# Tuning an Antibody Against Papillomavirus E6

A tyrosine juts from a helix of our target, papillomavirus protein E6, offering its ring to an antibody Fv.

Target sequence: MEPVYSIPALCRLCRVTIDRLHLPCLFCHNVLSLGDLYSFMFKDLNVVIRGYRLFACCVNCLLISANYEMQQYYQCTANASTVQCLTRKSLLFLYVRCDVCMKPLSATEKFDCLTKNDEMHLVRSIWRGTCRLCRKK

Starting antibody: VH: EVQLVESGGGLVQPGGSLRLSCAASGYTPRGLGINWVRQAPGKGLEWMGWINTKGGRAIYADSVKGRFTFSLDTSKSTAYLQMNSLRAEDTAVYYCARQEFLEGMAYWGQGTLVTVSS VL: DIQMTQSPSSLSASVGDRVTITCKASQNIEDYLAWYQQKPGKAPKALIYSAKRLRSGVPYRFSGSGSGTDFTLTISSLQPEDFATYYCQQYYIEPYTFGQGTKVEIK

Numbering runs sequentially along each chain, not by an antibody scheme. Every structure and binding effect here is computed, not measured.

## Heavy-chain N52H, light-chain E94Y

Q: Do these changes improve or worsen predicted binding?

A: They worsen it greatly. In the starting design, our first incumbent, heavy-chain Asn52 hydrogen-bonds to target Asn30 and the Cys28 backbone, while light-chain Glu94 engages target His29 and forms a salt bridge with target Arg53. The mutant cannot be placed reliably, and either larger ring could be responsible.

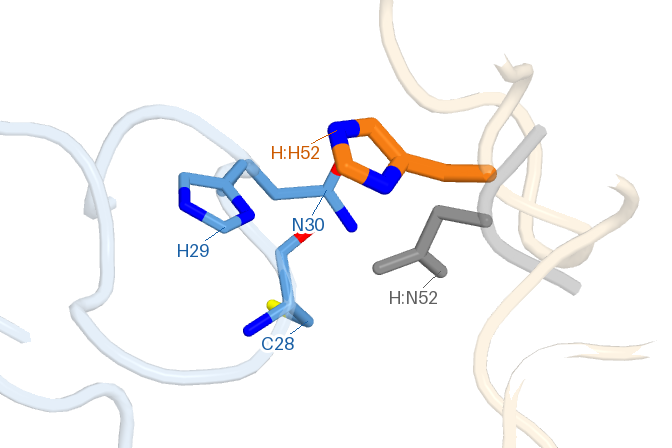
Heavy-chain N52H, old side chain gray and new orange, beside target Cys28, His29 and Asn30 in blue. Here and below, any dashes link polar atoms that lie close in one sampled model; the text counts only contacts that most of the models share.

## Heavy-chain W50T, light-chain Y49S

Q: Should we expect this pair to enhance or reduce affinity?

A: Expect a reduction. Heavy-chain Trp50 rests against target Cys28 and His29, whereas light-chain Tyr49, in the framework, only grazes the target. Losing the broad indole is a plausible cause, but the changes come together and the new contacts are uncertain.

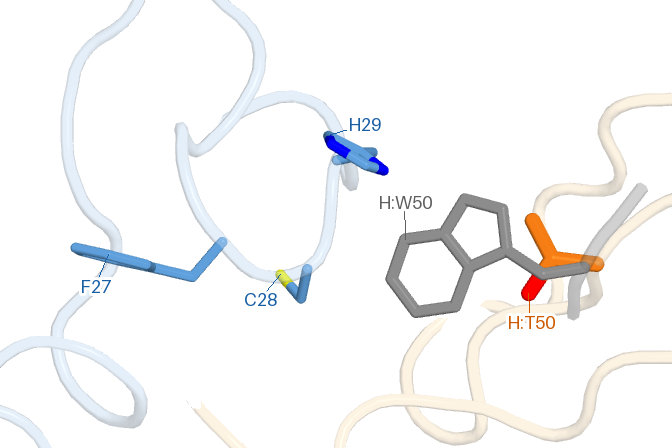
Heavy-chain W50T beside target Phe27, Cys28 and His29.

## Heavy-chain R57K and F101S

Q: Would this mutant be a stronger or weaker candidate?

A: Far weaker, by prediction. Heavy-chain Arg57 bonds to the target's His29 backbone, and Phe101 in CDR-H3 nestles among target Phe27, Ile64, Ser65 and Tyr68. No dependable structure emerges, but serine probably leaves that largely hydrophobic patch unfilled.

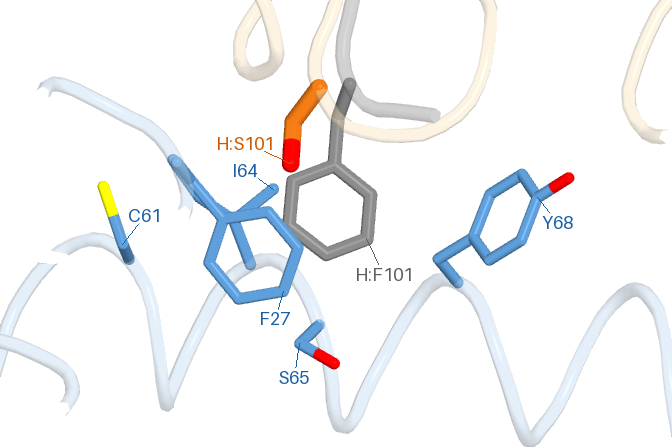
Heavy-chain F101S with target Phe27, Ile64, Ser65 and Tyr68.

## Light-chain Y92D

Q: How does this mutant fare against the incumbent?

A: Its predicted binding is worse. Tyr92 in CDR-L3 lies against target Arg50 and bonds to it through the backbone. Aspartate offers a complementary charge, yet yields no convincing arrangement, suggesting that the ring's surface matters more.

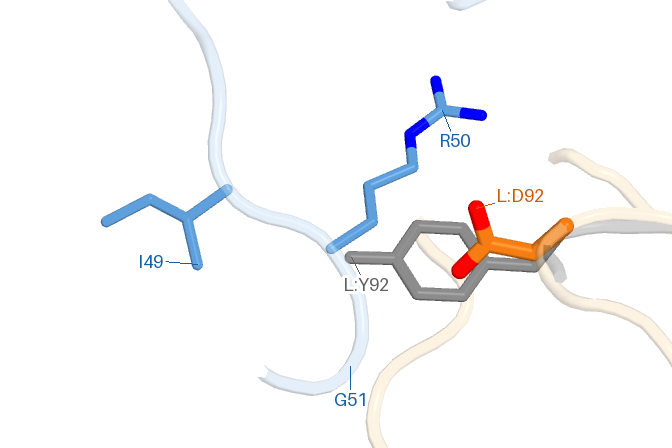
Light-chain Y92D, overlaid on the earlier design's pose, near target Arg50.

## Heavy-chain N52S and R57N

Q: Is modelled binding improved or worsened?

A: Neither, so the incumbent stays. Both CDR-H2 positions keep their bonds to the target backbone, at Cys28 and His29 respectively. Heavy-chain Ser52 lacks the bond to target Asn30, but the heavy-chain Lys54 backbone supplies one, perhaps compensating.

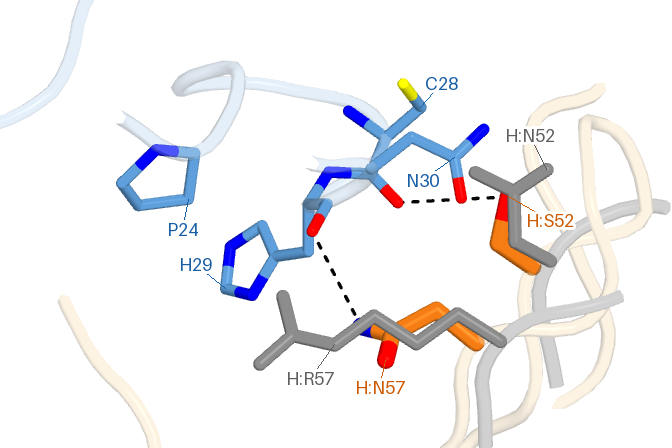
Heavy-chain N52S and R57N beside target Cys28, His29 and Asn30.

## Heavy-chain R57T

Q: Is this change expected to enhance or reduce affinity?

A: It is expected to enhance it, and we carry it forward. Arginine reaches the target's His29 backbone; threonine instead sits against His29 and hydrogen-bonds to target Asn30. Its compact methyl and hydroxyl seem to suit this loop, even though light-chain Arg53 loses its bond to target Tyr73 and light-chain Glu94 its salt bridge.

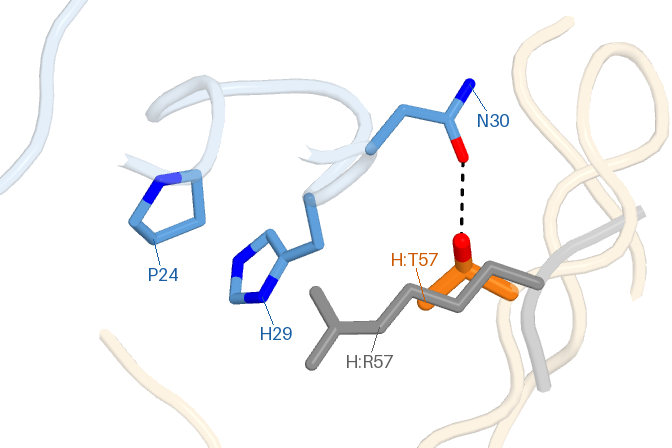
Heavy-chain R57T with target Pro24, His29 and Asn30.

## Heavy-chain R30Y and T57S

Q: Does this pair make a stronger or weaker candidate?

A: Neither; it is predicted to be equivalent, and we keep the incumbent. In CDR-H1, Arg30 touches target Ile64 and Tyr68 and bonds to Gln71, whereas tyrosine leans on Asn67 and Tyr68. Heavy-chain Glu103 also engages Tyr68. Heavy-chain Ser57 still bonds to target Asn30 but gives up packing against His29, so gains and losses may cancel.

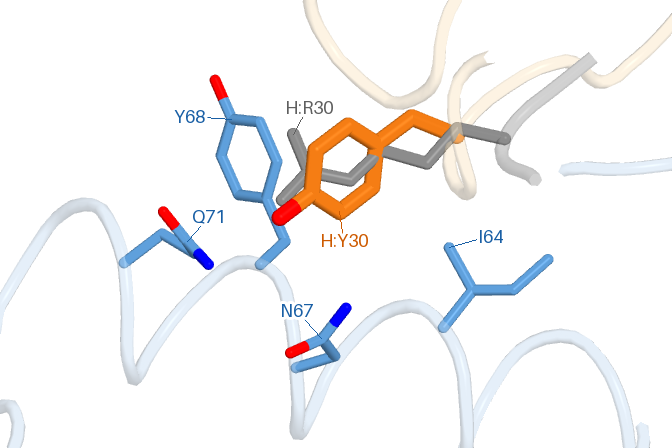
Heavy-chain R30Y with target Ile64, Asn67, Tyr68 and Gln71.

## Heavy-chain L32G, light-chain R53L

Q: How does this pair compare with the incumbent?

A: It fares worse in the prediction. Heavy-chain Leu32 brushes target Phe27 and Cys61; glycine makes no lasting contact and may loosen CDR-H1. Light-chain Arg53 hydrogen-bonds to target Gln72, which leucine merely skims. Either loss could matter.

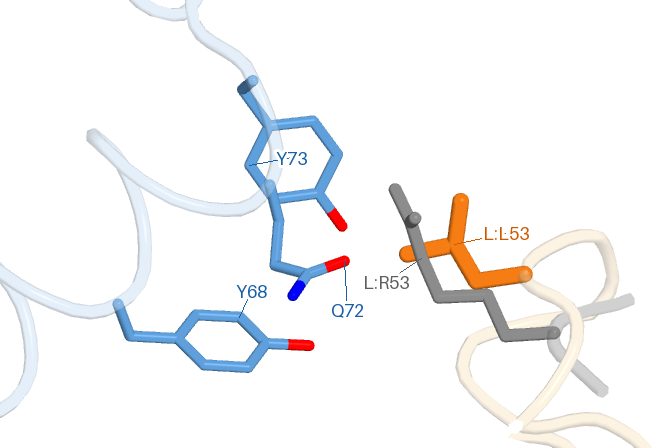
Light-chain R53L near target Tyr68, Gln72 and Tyr73.

## Light-chain E30R and S50Y

Q: Do these changes help or hurt computed binding?

A: They hurt it badly. Light-chain Glu30 and Ser50 only graze target Arg50 and Tyr68 respectively, so lost contacts explain little. Repulsion between arginines or crowding by tyrosine is possible, but we have no trustworthy structure to check.

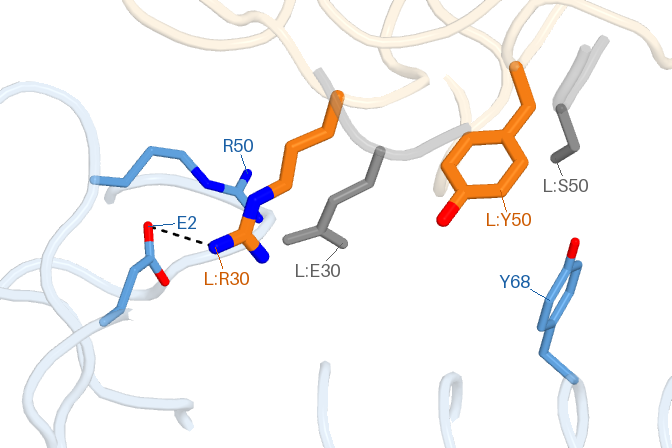
Light-chain E30R and S50Y with target Glu2, Arg50 and Tyr68.

## Heavy-chain N52S

Q: Should we expect affinity to rise or fall?

A: Expect neither; the incumbent stands. Serine keeps the bond to the target's Cys28 backbone and drops the one to Asn30. New contacts elsewhere, including light-chain Tyr49 bonding to target Gln72, may make up the difference.

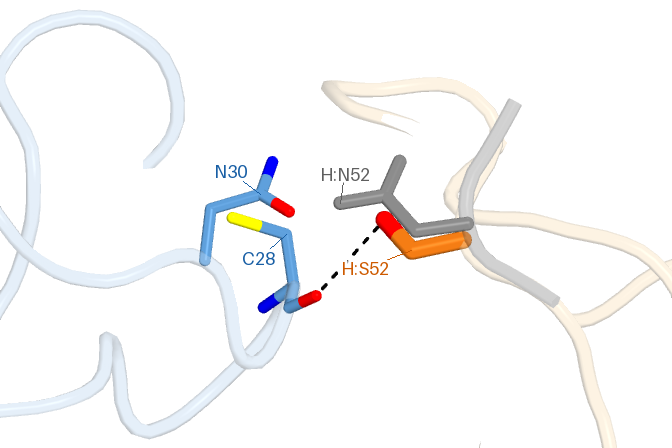
Heavy-chain N52S beside target Cys28 and Asn30.

## Heavy-chain L32Y and E103W

Q: Is this a stronger or weaker candidate?

A: Much weaker, as modelled. Heavy-chain Leu32 lightly touches target Phe27 and Cys61, as heavy-chain Glu103 does target Tyr68. Light contact need not mean spare room, and these rings may not fit, though the mutant's placement is unresolved.

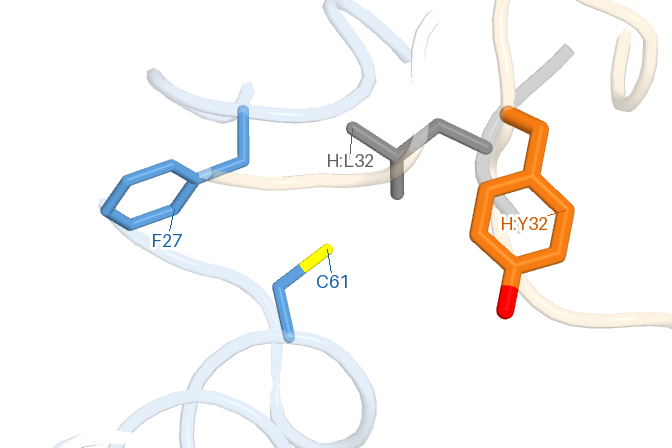
Heavy-chain L32Y near target Phe27 and Cys61.

## Heavy-chain N52E

Q: How does glutamate fare here?

A: Far worse, the prediction says. Asparagine bonds to target Cys28 and Asn30, while glutamate gives no reliable complex. Since serine is tolerated and the histidine-bearing mutant does poorly, this position probably needs something small and uncharged.

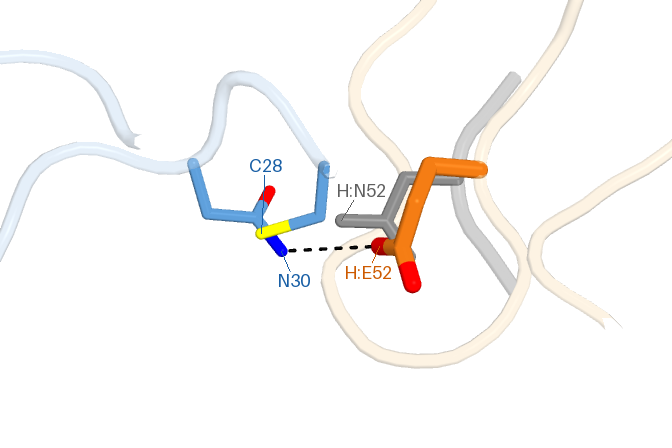
Heavy-chain N52E beside target Cys28 and Asn30.

## Heavy-chain R30Y, light-chain E94T

Q: Does this pair improve or worsen predicted binding?

A: It improves it, and both changes join the incumbent. Heavy-chain Tyr30 again trades arginine's contacts for packing against target Asn67 and Tyr68, with heavy-chain Glu103 bonding to Tyr68. Light-chain Thr94 exchanges glutamate's hold on target His29 for a backbone hydrogen bond to target Arg53. R30Y looks neutral alongside T57S, but neither change here is tested alone, so the credit belongs to the pair.

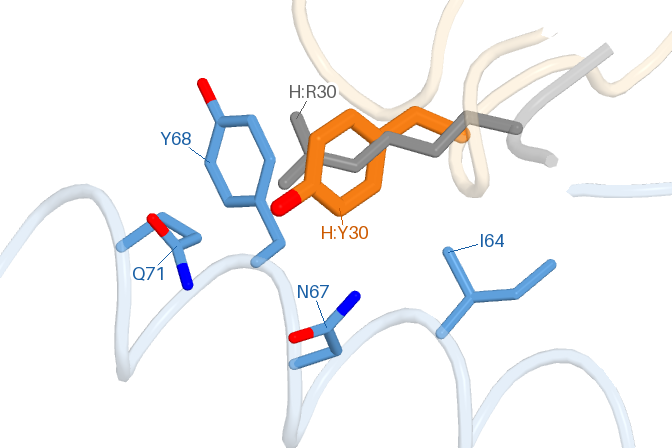
Heavy-chain R30Y with target Ile64, Asn67, Tyr68 and Gln71.

## Heavy-chain N52S and F101Y

Q: Is this pair expected to raise or lower affinity?

A: It is expected to raise it, and we keep both. Heavy-chain Ser52 now only brushes target Cys28 and Asn30, where asparagine forms bonds. Heavy-chain Tyr101 retains phenylalanine's partners, and heavy-chain Tyr30 adds target Ile64. N52S alone is neutral in an earlier incumbent, which hints at F101Y, but the contacts reveal no role for its hydroxyl.

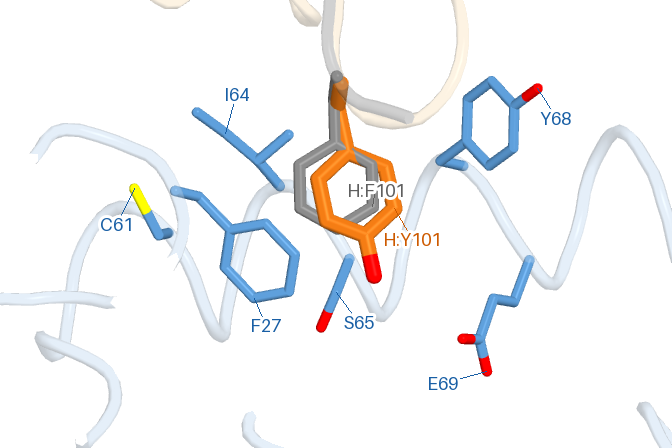
Heavy-chain F101Y with target Phe27, Ile64, Ser65 and Tyr68.

## Heavy-chain R30Y, N52S, R57T and F101Y with light-chain E94T

This last incumbent is the best overall, predicted to bind far better than the start, with moderate confidence in its interface.

Final antibody: VH: EVQLVESGGGLVQPGGSLRLSCAASGYTPYGLGINWVRQAPGKGLEWMGWISTKGGTAIYADSVKGRFTFSLDTSKSTAYLQMNSLRAEDTAVYYCARQEYLEGMAYWGQGTLVTVSS VL: DIQMTQSPSSLSASVGDRVTITCKASQNIEDYLAWYQQKPGKAPKALIYSAKRLRSGVPYRFSGSGSGTDFTLTISSLQPEDFATYYCQQYYITPYTFGQGTKVEIK

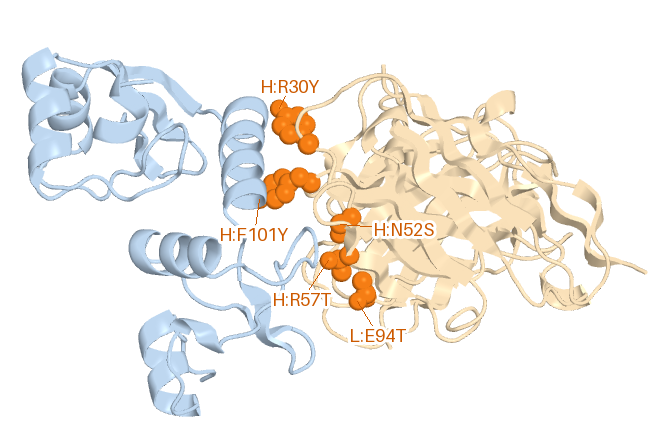
The final complex, target pale blue and antibody pale orange, with changed side chains as orange spheres.

So what does E6 want? The predictions favor aromatic rings against its Ile64–Tyr68 helix, with tyrosines at heavy-chain 30 and 101 in the best combination. Along its Cys28–Asn30 loop, they favor heavy-chain tryptophan at 50, a small neutral residue at 52 and threonine at 57. On the light chain, they favor Tyr92 against target Arg50, Thr94 beside target Arg53, and an arginine at 53 reaching target Gln72.

They argue against acids at heavy-chain 52 and light-chain 92. Less certainly, because those changes come in pairs, they also discourage stripping rings from heavy-chain 50 and 101 or adding bulk where the antibody only grazes the target.